The starting design was a nanobody (VHH) directed at antibiotic biosynthesis monooxygenase. Both chains are numbered sequentially, without an antibody numbering scheme.

Target: MVIIYAEIDVDPAGQHETLANSVAFANESLGERGCIGYLFTLDSQKPGLMYVLERWENDEDLEAHMHTARSADFAKWMTGVARKVRVNRYTVSDDKSDSFRQASTELMGDSVET

Starting nanobody: QVQLVESGGGLVQPGGSLRLSCAASGFTISDYVIGWYRQAPGKQRELVARFVDGFPPKYADSVKGRFTISGDNAKNTVYLQMNSLKPEDTAVYYCNADSYPGFLYGGGDDYWGQGTQVTVSS

The nanobody lay across the target's helix around A72–G80. CDR1 and CDR2 held K76 and the helix end, while CDR3 reached over A75 and T79 to neighboring strands. All structures were predicted, and every effect on binding was judged from the modelled interface rather than measured. Each mutant was compared with the parent, meaning the best design up to that point. Replacements always refer to the nanobody, and the residues they touched belong to the target.

The first mutant combined D53E in CDR2 with P101Y in CDR3. D53 had formed a salt bridge with K76, and P101 had rested against M66, A72 and A75. The mutant ranked far worse and could not be placed reliably. A longer acid may have misaligned the bridge, or tyrosine may have crowded the proline's site.

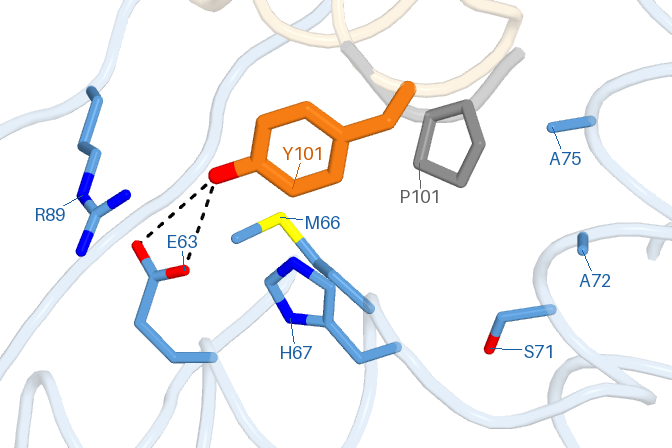
P101Y near M66, A72 and A75, with the old side chain gray, the new one orange and target residues blue. Only one of the repeated predictions is pictured each time, with dashes for its possible hydrogen bonds; a bond that most other predictions lack is treated as absent in the text.

K58R exchanged a CDR2 lysine that hydrogen-bonded to the backbone of A82, in a target loop. Computed binding was essentially unchanged, and the parent was kept. Arginine made the same bond, suggesting that either long, basic donor sufficed in this pose.

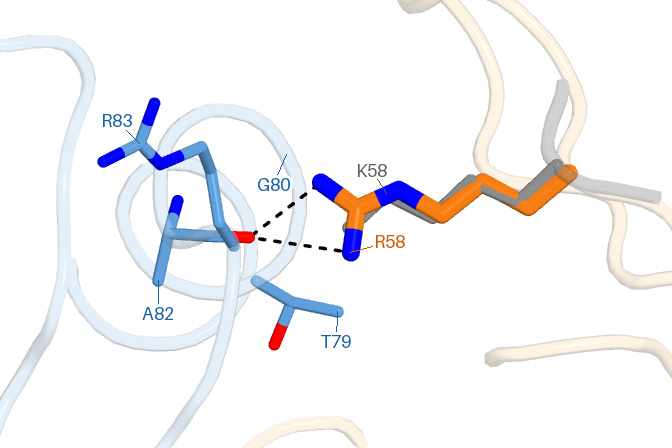
K58R beside G80, A82 and R83.

L104E put an acid in place of the CDR3 leucine nestled among A75, M78, T79 and V85. The predicted effect was strongly negative. No dependable pose emerged, plausibly because burying a charge in this largely nonpolar patch was costly.

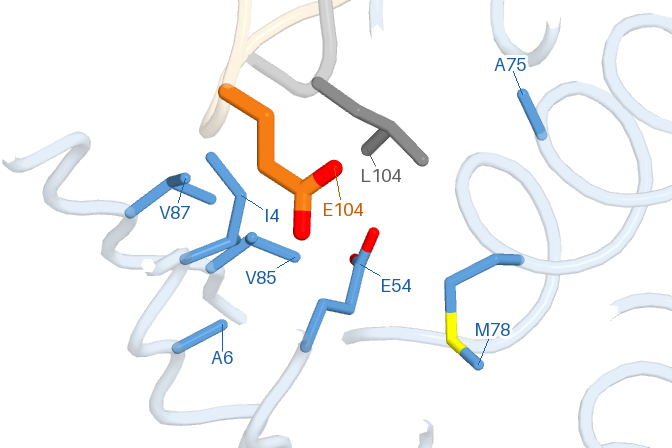
L104E overlaid on the parent's pose, among A75, M78 and V85.

In CDR1, S30E altered a residue joined to K76 by a backbone hydrogen bond. It ranked about level with the parent and was not adopted. The bond persisted, but glutamate formed no salt bridge with the lysine.

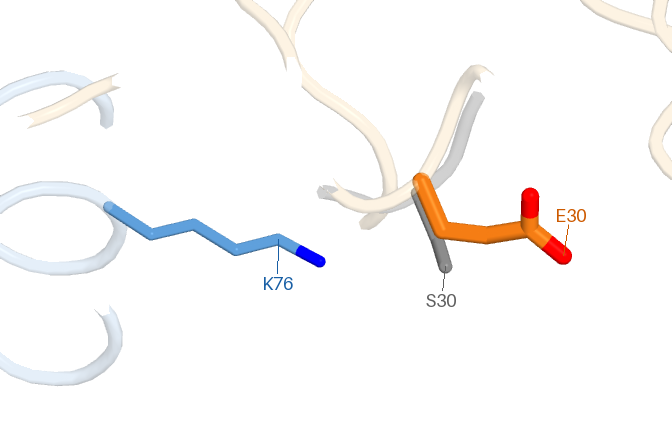
S30E next to K76.

F55L removed the CDR2 ring that lay against W77 and G80. This mutant underperformed in silico by a wide margin. Leucine reached only G80, and the S30–K76 bond and Y100–T79 contact disappeared, although V52 and D53 gained contacts with K76. The broad ring probably steadied this arrangement against the helix.

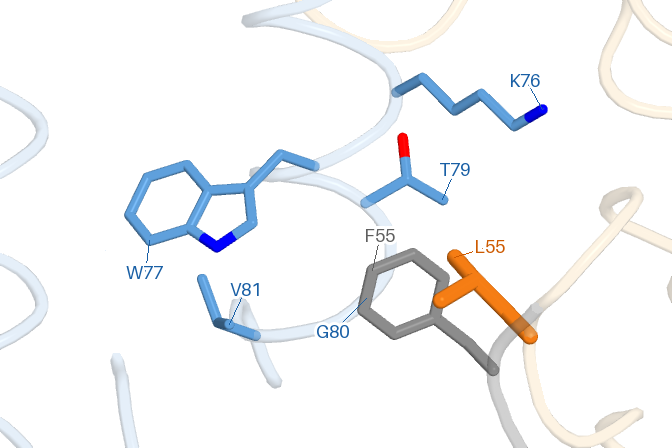
F55L by K76, W77 and G80.

The next mutant paired F55I with K58R, changing the ring on W77 and G80 and the donor to A82. Computed binding went down. I55 touched K76 instead, and R58 lay against the like-charged R83. R50 took up the bond to A82 and V52 met K76 and T79, but the D53 salt bridge, S30 bond and Y100–T79 contact were lost. Since K58R alone had been neutral, losing the ring was the likelier cause.

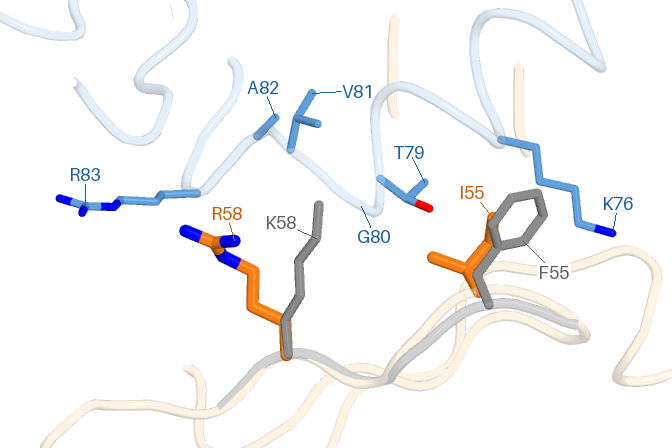
K58R and F55I near K76, G80 and R83, with the parent overlaid on the mutant's pose.

L104S and Y105F were made together in CDR3. L104 had occupied the patch around M78, while Y105 had touched I4 and M66 and hydrogen-bonded to E54 on a strand. The pair was computed to be highly unfavorable, leaving the pose uncertain. Reduced nonpolar bulk and the missing tyrosine hydroxyl could each have contributed.

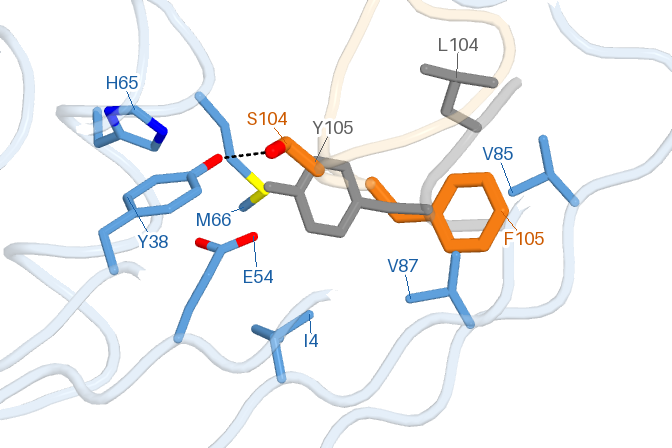
Y105F and L104S around I4, E54, M66 and V85.

Y100F with Y105F stripped the hydroxyls from two CDR3 tyrosines, one lying along A75, K76 and T79, the other bonded to E54. The mutant ranked worse. F100 kept its contacts, whereas F105 only grazed I4, Y38, E54 and V87, and the D53 salt bridge was lost. This pointed to the Y105 hydroxyl as an anchor, although neither replacement was tested alone.

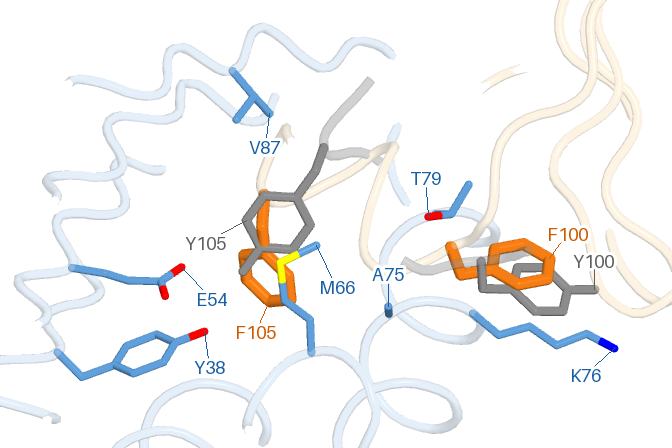
Y105F and Y100F with E54, A75, K76 and T79.

S30A shortened the CDR1 residue whose backbone bonded to K76. The predicted effect was negligible, and serine stayed. As with glutamate, the bond survived, so the side chain seemed to matter little.

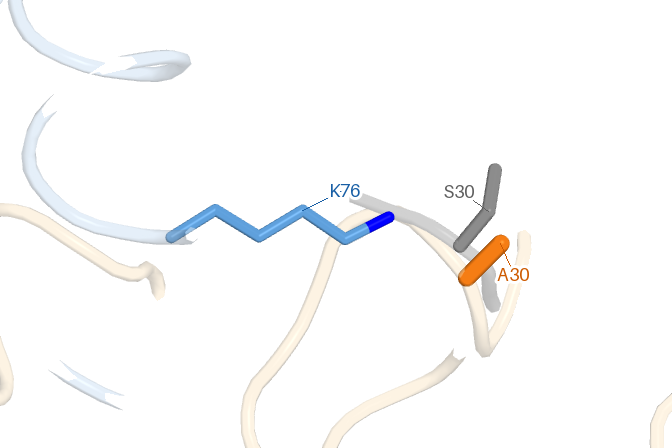
S30A next to K76.

P57M and Y100L replaced a CDR2 proline with no stable target contact and the tyrosine along A75, K76 and T79. The mutant outperformed the parent in silico and took its place. The pose shifted, with M57 covering K76, T79 and G80, and L100 settling against A72, A75 and K76. V33 and R50 now met T79, and R50 bonded to its backbone. The S30–K76, F55–G80 and K58–A82 interactions were given up. Fuller nonpolar coverage of the helix may explain the gain, which could not be assigned to either replacement alone.

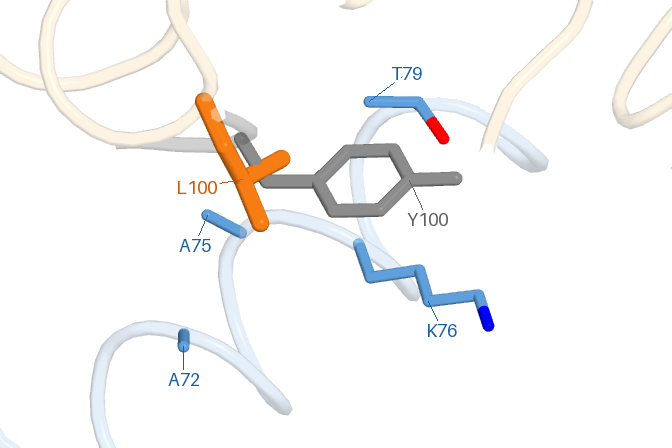
Y100L against A72, A75, K76 and T79.

F55I was then made in this parent, where F55 no longer had a consistent target contact. Computed binding went up, and the replacement was carried forward. Isoleucine merely brushed K76, so contacts did not explain the gain. The contrast with the earlier mutants at this position suggested that the ring was useful only while it lay against the helix.

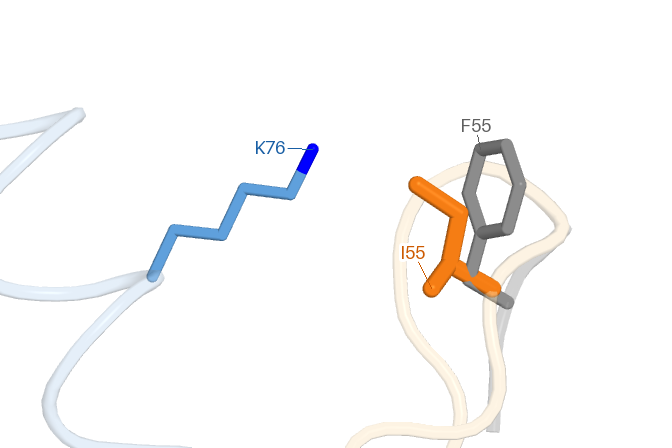
F55I near K76.

R50L changed a CDR2 arginine that leaned on T79 and hydrogen-bonded to the backbones of T79 and A82. It ranked much worse, with no trustworthy pose. Leucine's side chain cannot donate hydrogen bonds, which probably left the helix end unsecured.

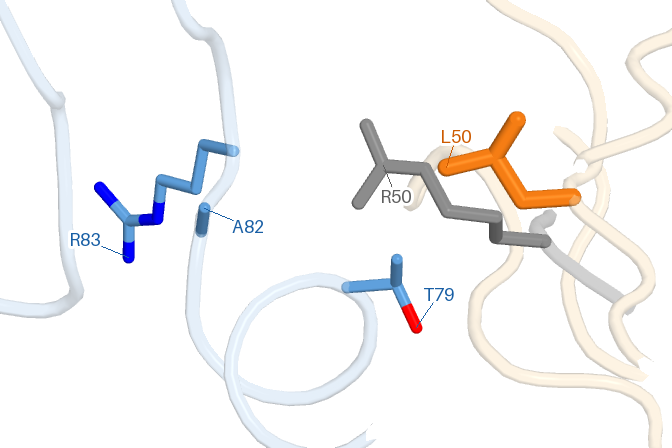
R50L beside T79, A82 and R83.

K58R was next combined with D98E in CDR3. K58 now lay along G80, V81, A82 and R83, while D98 had no lasting target contact. The predicted effect was positive, and this mutant became the parent. R58 formed a salt bridge with D11 and bonded to the G80 backbone, while resting against G80 and the like-charged R83. E98 stayed out of steady contact. The shifted pose may have brought D11 within arginine's reach, although a contribution from D98E was not excluded.

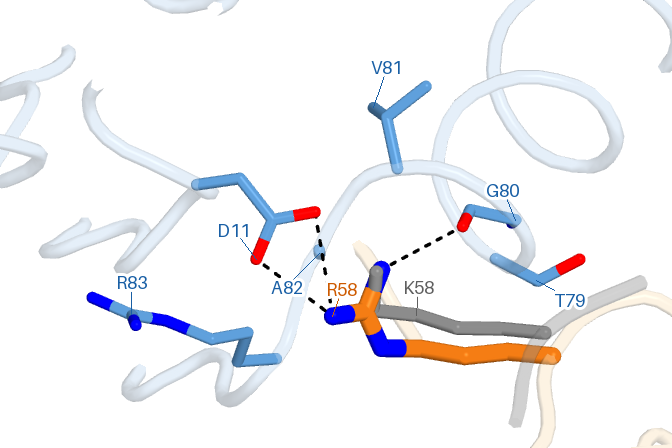
K58R among D11, G80, A82 and R83.

R58D reversed the charge of the residue linked to D11 and G80. The replacement was computed to be very unfavorable. Aspartate only skimmed R83 and K84, and V33 and R50 lost their hold on T79. Despite those basic neighbors, the site appeared to need a long, positive hydrogen-bond donor.

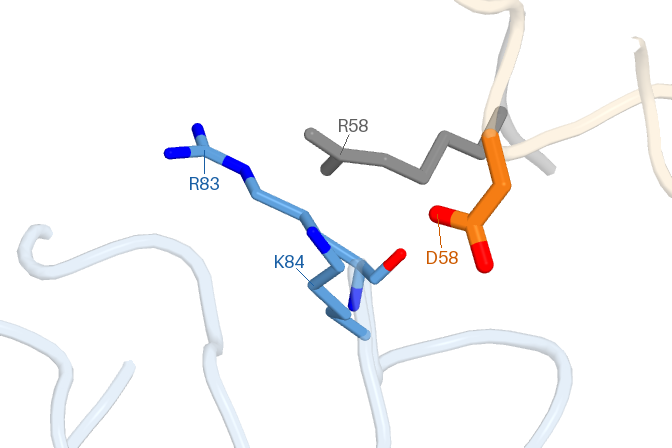
R58D near R83 and K84, with the parent overlaid on the mutant's pose.

P101W enlarged a CDR3 proline that now only lightly touched M66 and H67. The mutant underperformed in silico. Tryptophan did rest against M66, so contacts alone gave no explanation. Proline may have helped shape the loop, which would also fit the earlier result for the mutant carrying P101Y.

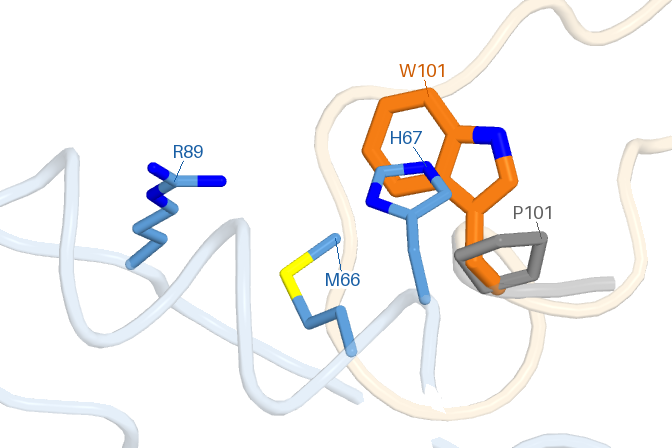
P101W by M66, H67 and R89.

L100M exchanged the leucine on A72, A75 and K76 for an unbranched side chain. Computed binding fell. Methionine kept A75 and K76 but missed A72, as both aromatic residues had in the original pose. Leucine's compact, branched shape probably fitted this alanine-lined surface better.

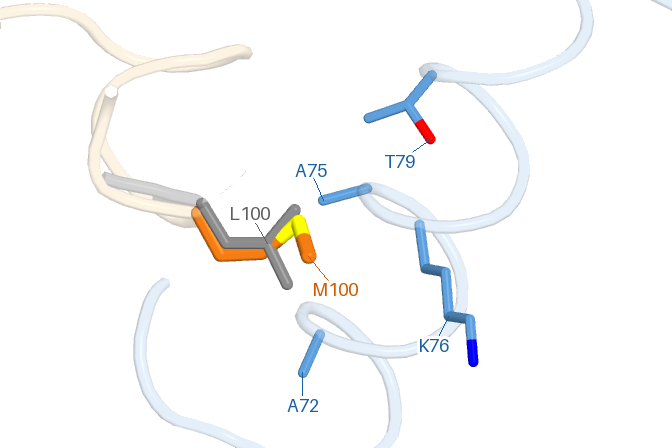
L100M against A72, A75 and K76.

R50K with G106H altered the arginine bonded to T79 and A82 and a CDR3 glycine whose backbone bonded to R89. The mutant ranked far below the parent, and its placement was unresolved. Lysine may have been unable to span both backbone sites, or histidine may have disturbed the loop where glycine had fitted.

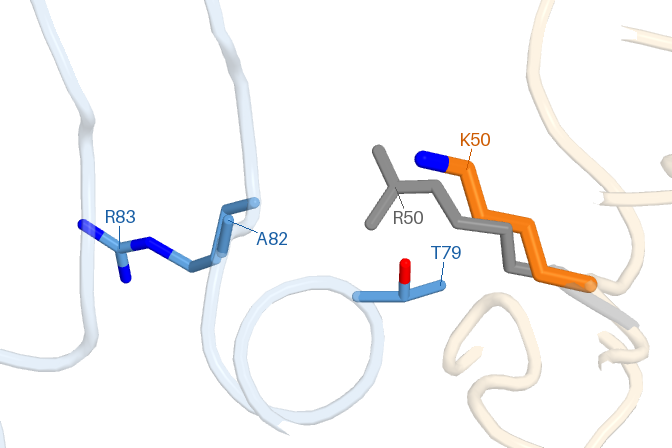
R50K beside T79, A82 and R83.

The best design overall carried F55I, P57M, K58R, D98E and Y100L. It ranked far better than the start, and its interface was predicted with confidence.

Final nanobody: QVQLVESGGGLVQPGGSLRLSCAASGFTISDYVIGWYRQAPGKQRELVARFVDGIPMRYADSVKGRFTISGDNAKNTVYLQMNSLKPEDTAVYYCNAESLPGFLYGGGDDYWGQGTQVTVSS

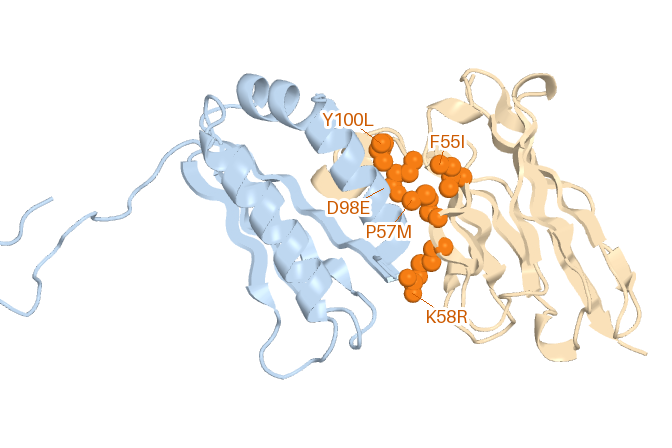
The final complex, with the target pale blue, the nanobody pale orange and side chains that differ from the start as orange spheres.

For this target, the predictions favored nonpolar coverage of the A72–G80 helix, with polar anchors on either side. On the nanobody, V33, V52, M57 and a branched L100 covered the helix, while F103 and L104 met the patch around M78, and D53 paired with the target's K76. Arginine was preferred at 50 for the backbones of T79 and A82, and at 58 for D11 and G80. At the other side, Y105 hydrogen-bonded to the target's Y38 and H65 in the final pose, and the backbones of Y105 and G106 engaged R89.

The predictions argued against leucine at 50, an acid at 58 or 104, methionine at 100 and a bulky aromatic at 101. Losing the Y105 hydroxyl also looked unfavorable, though it was seen only in double mutants. Position 30 was tolerant in the starting pose. Position 55 favored phenylalanine while it lay against the helix and isoleucine afterwards, so a replacement was worth reconsidering once the modelled pose had moved.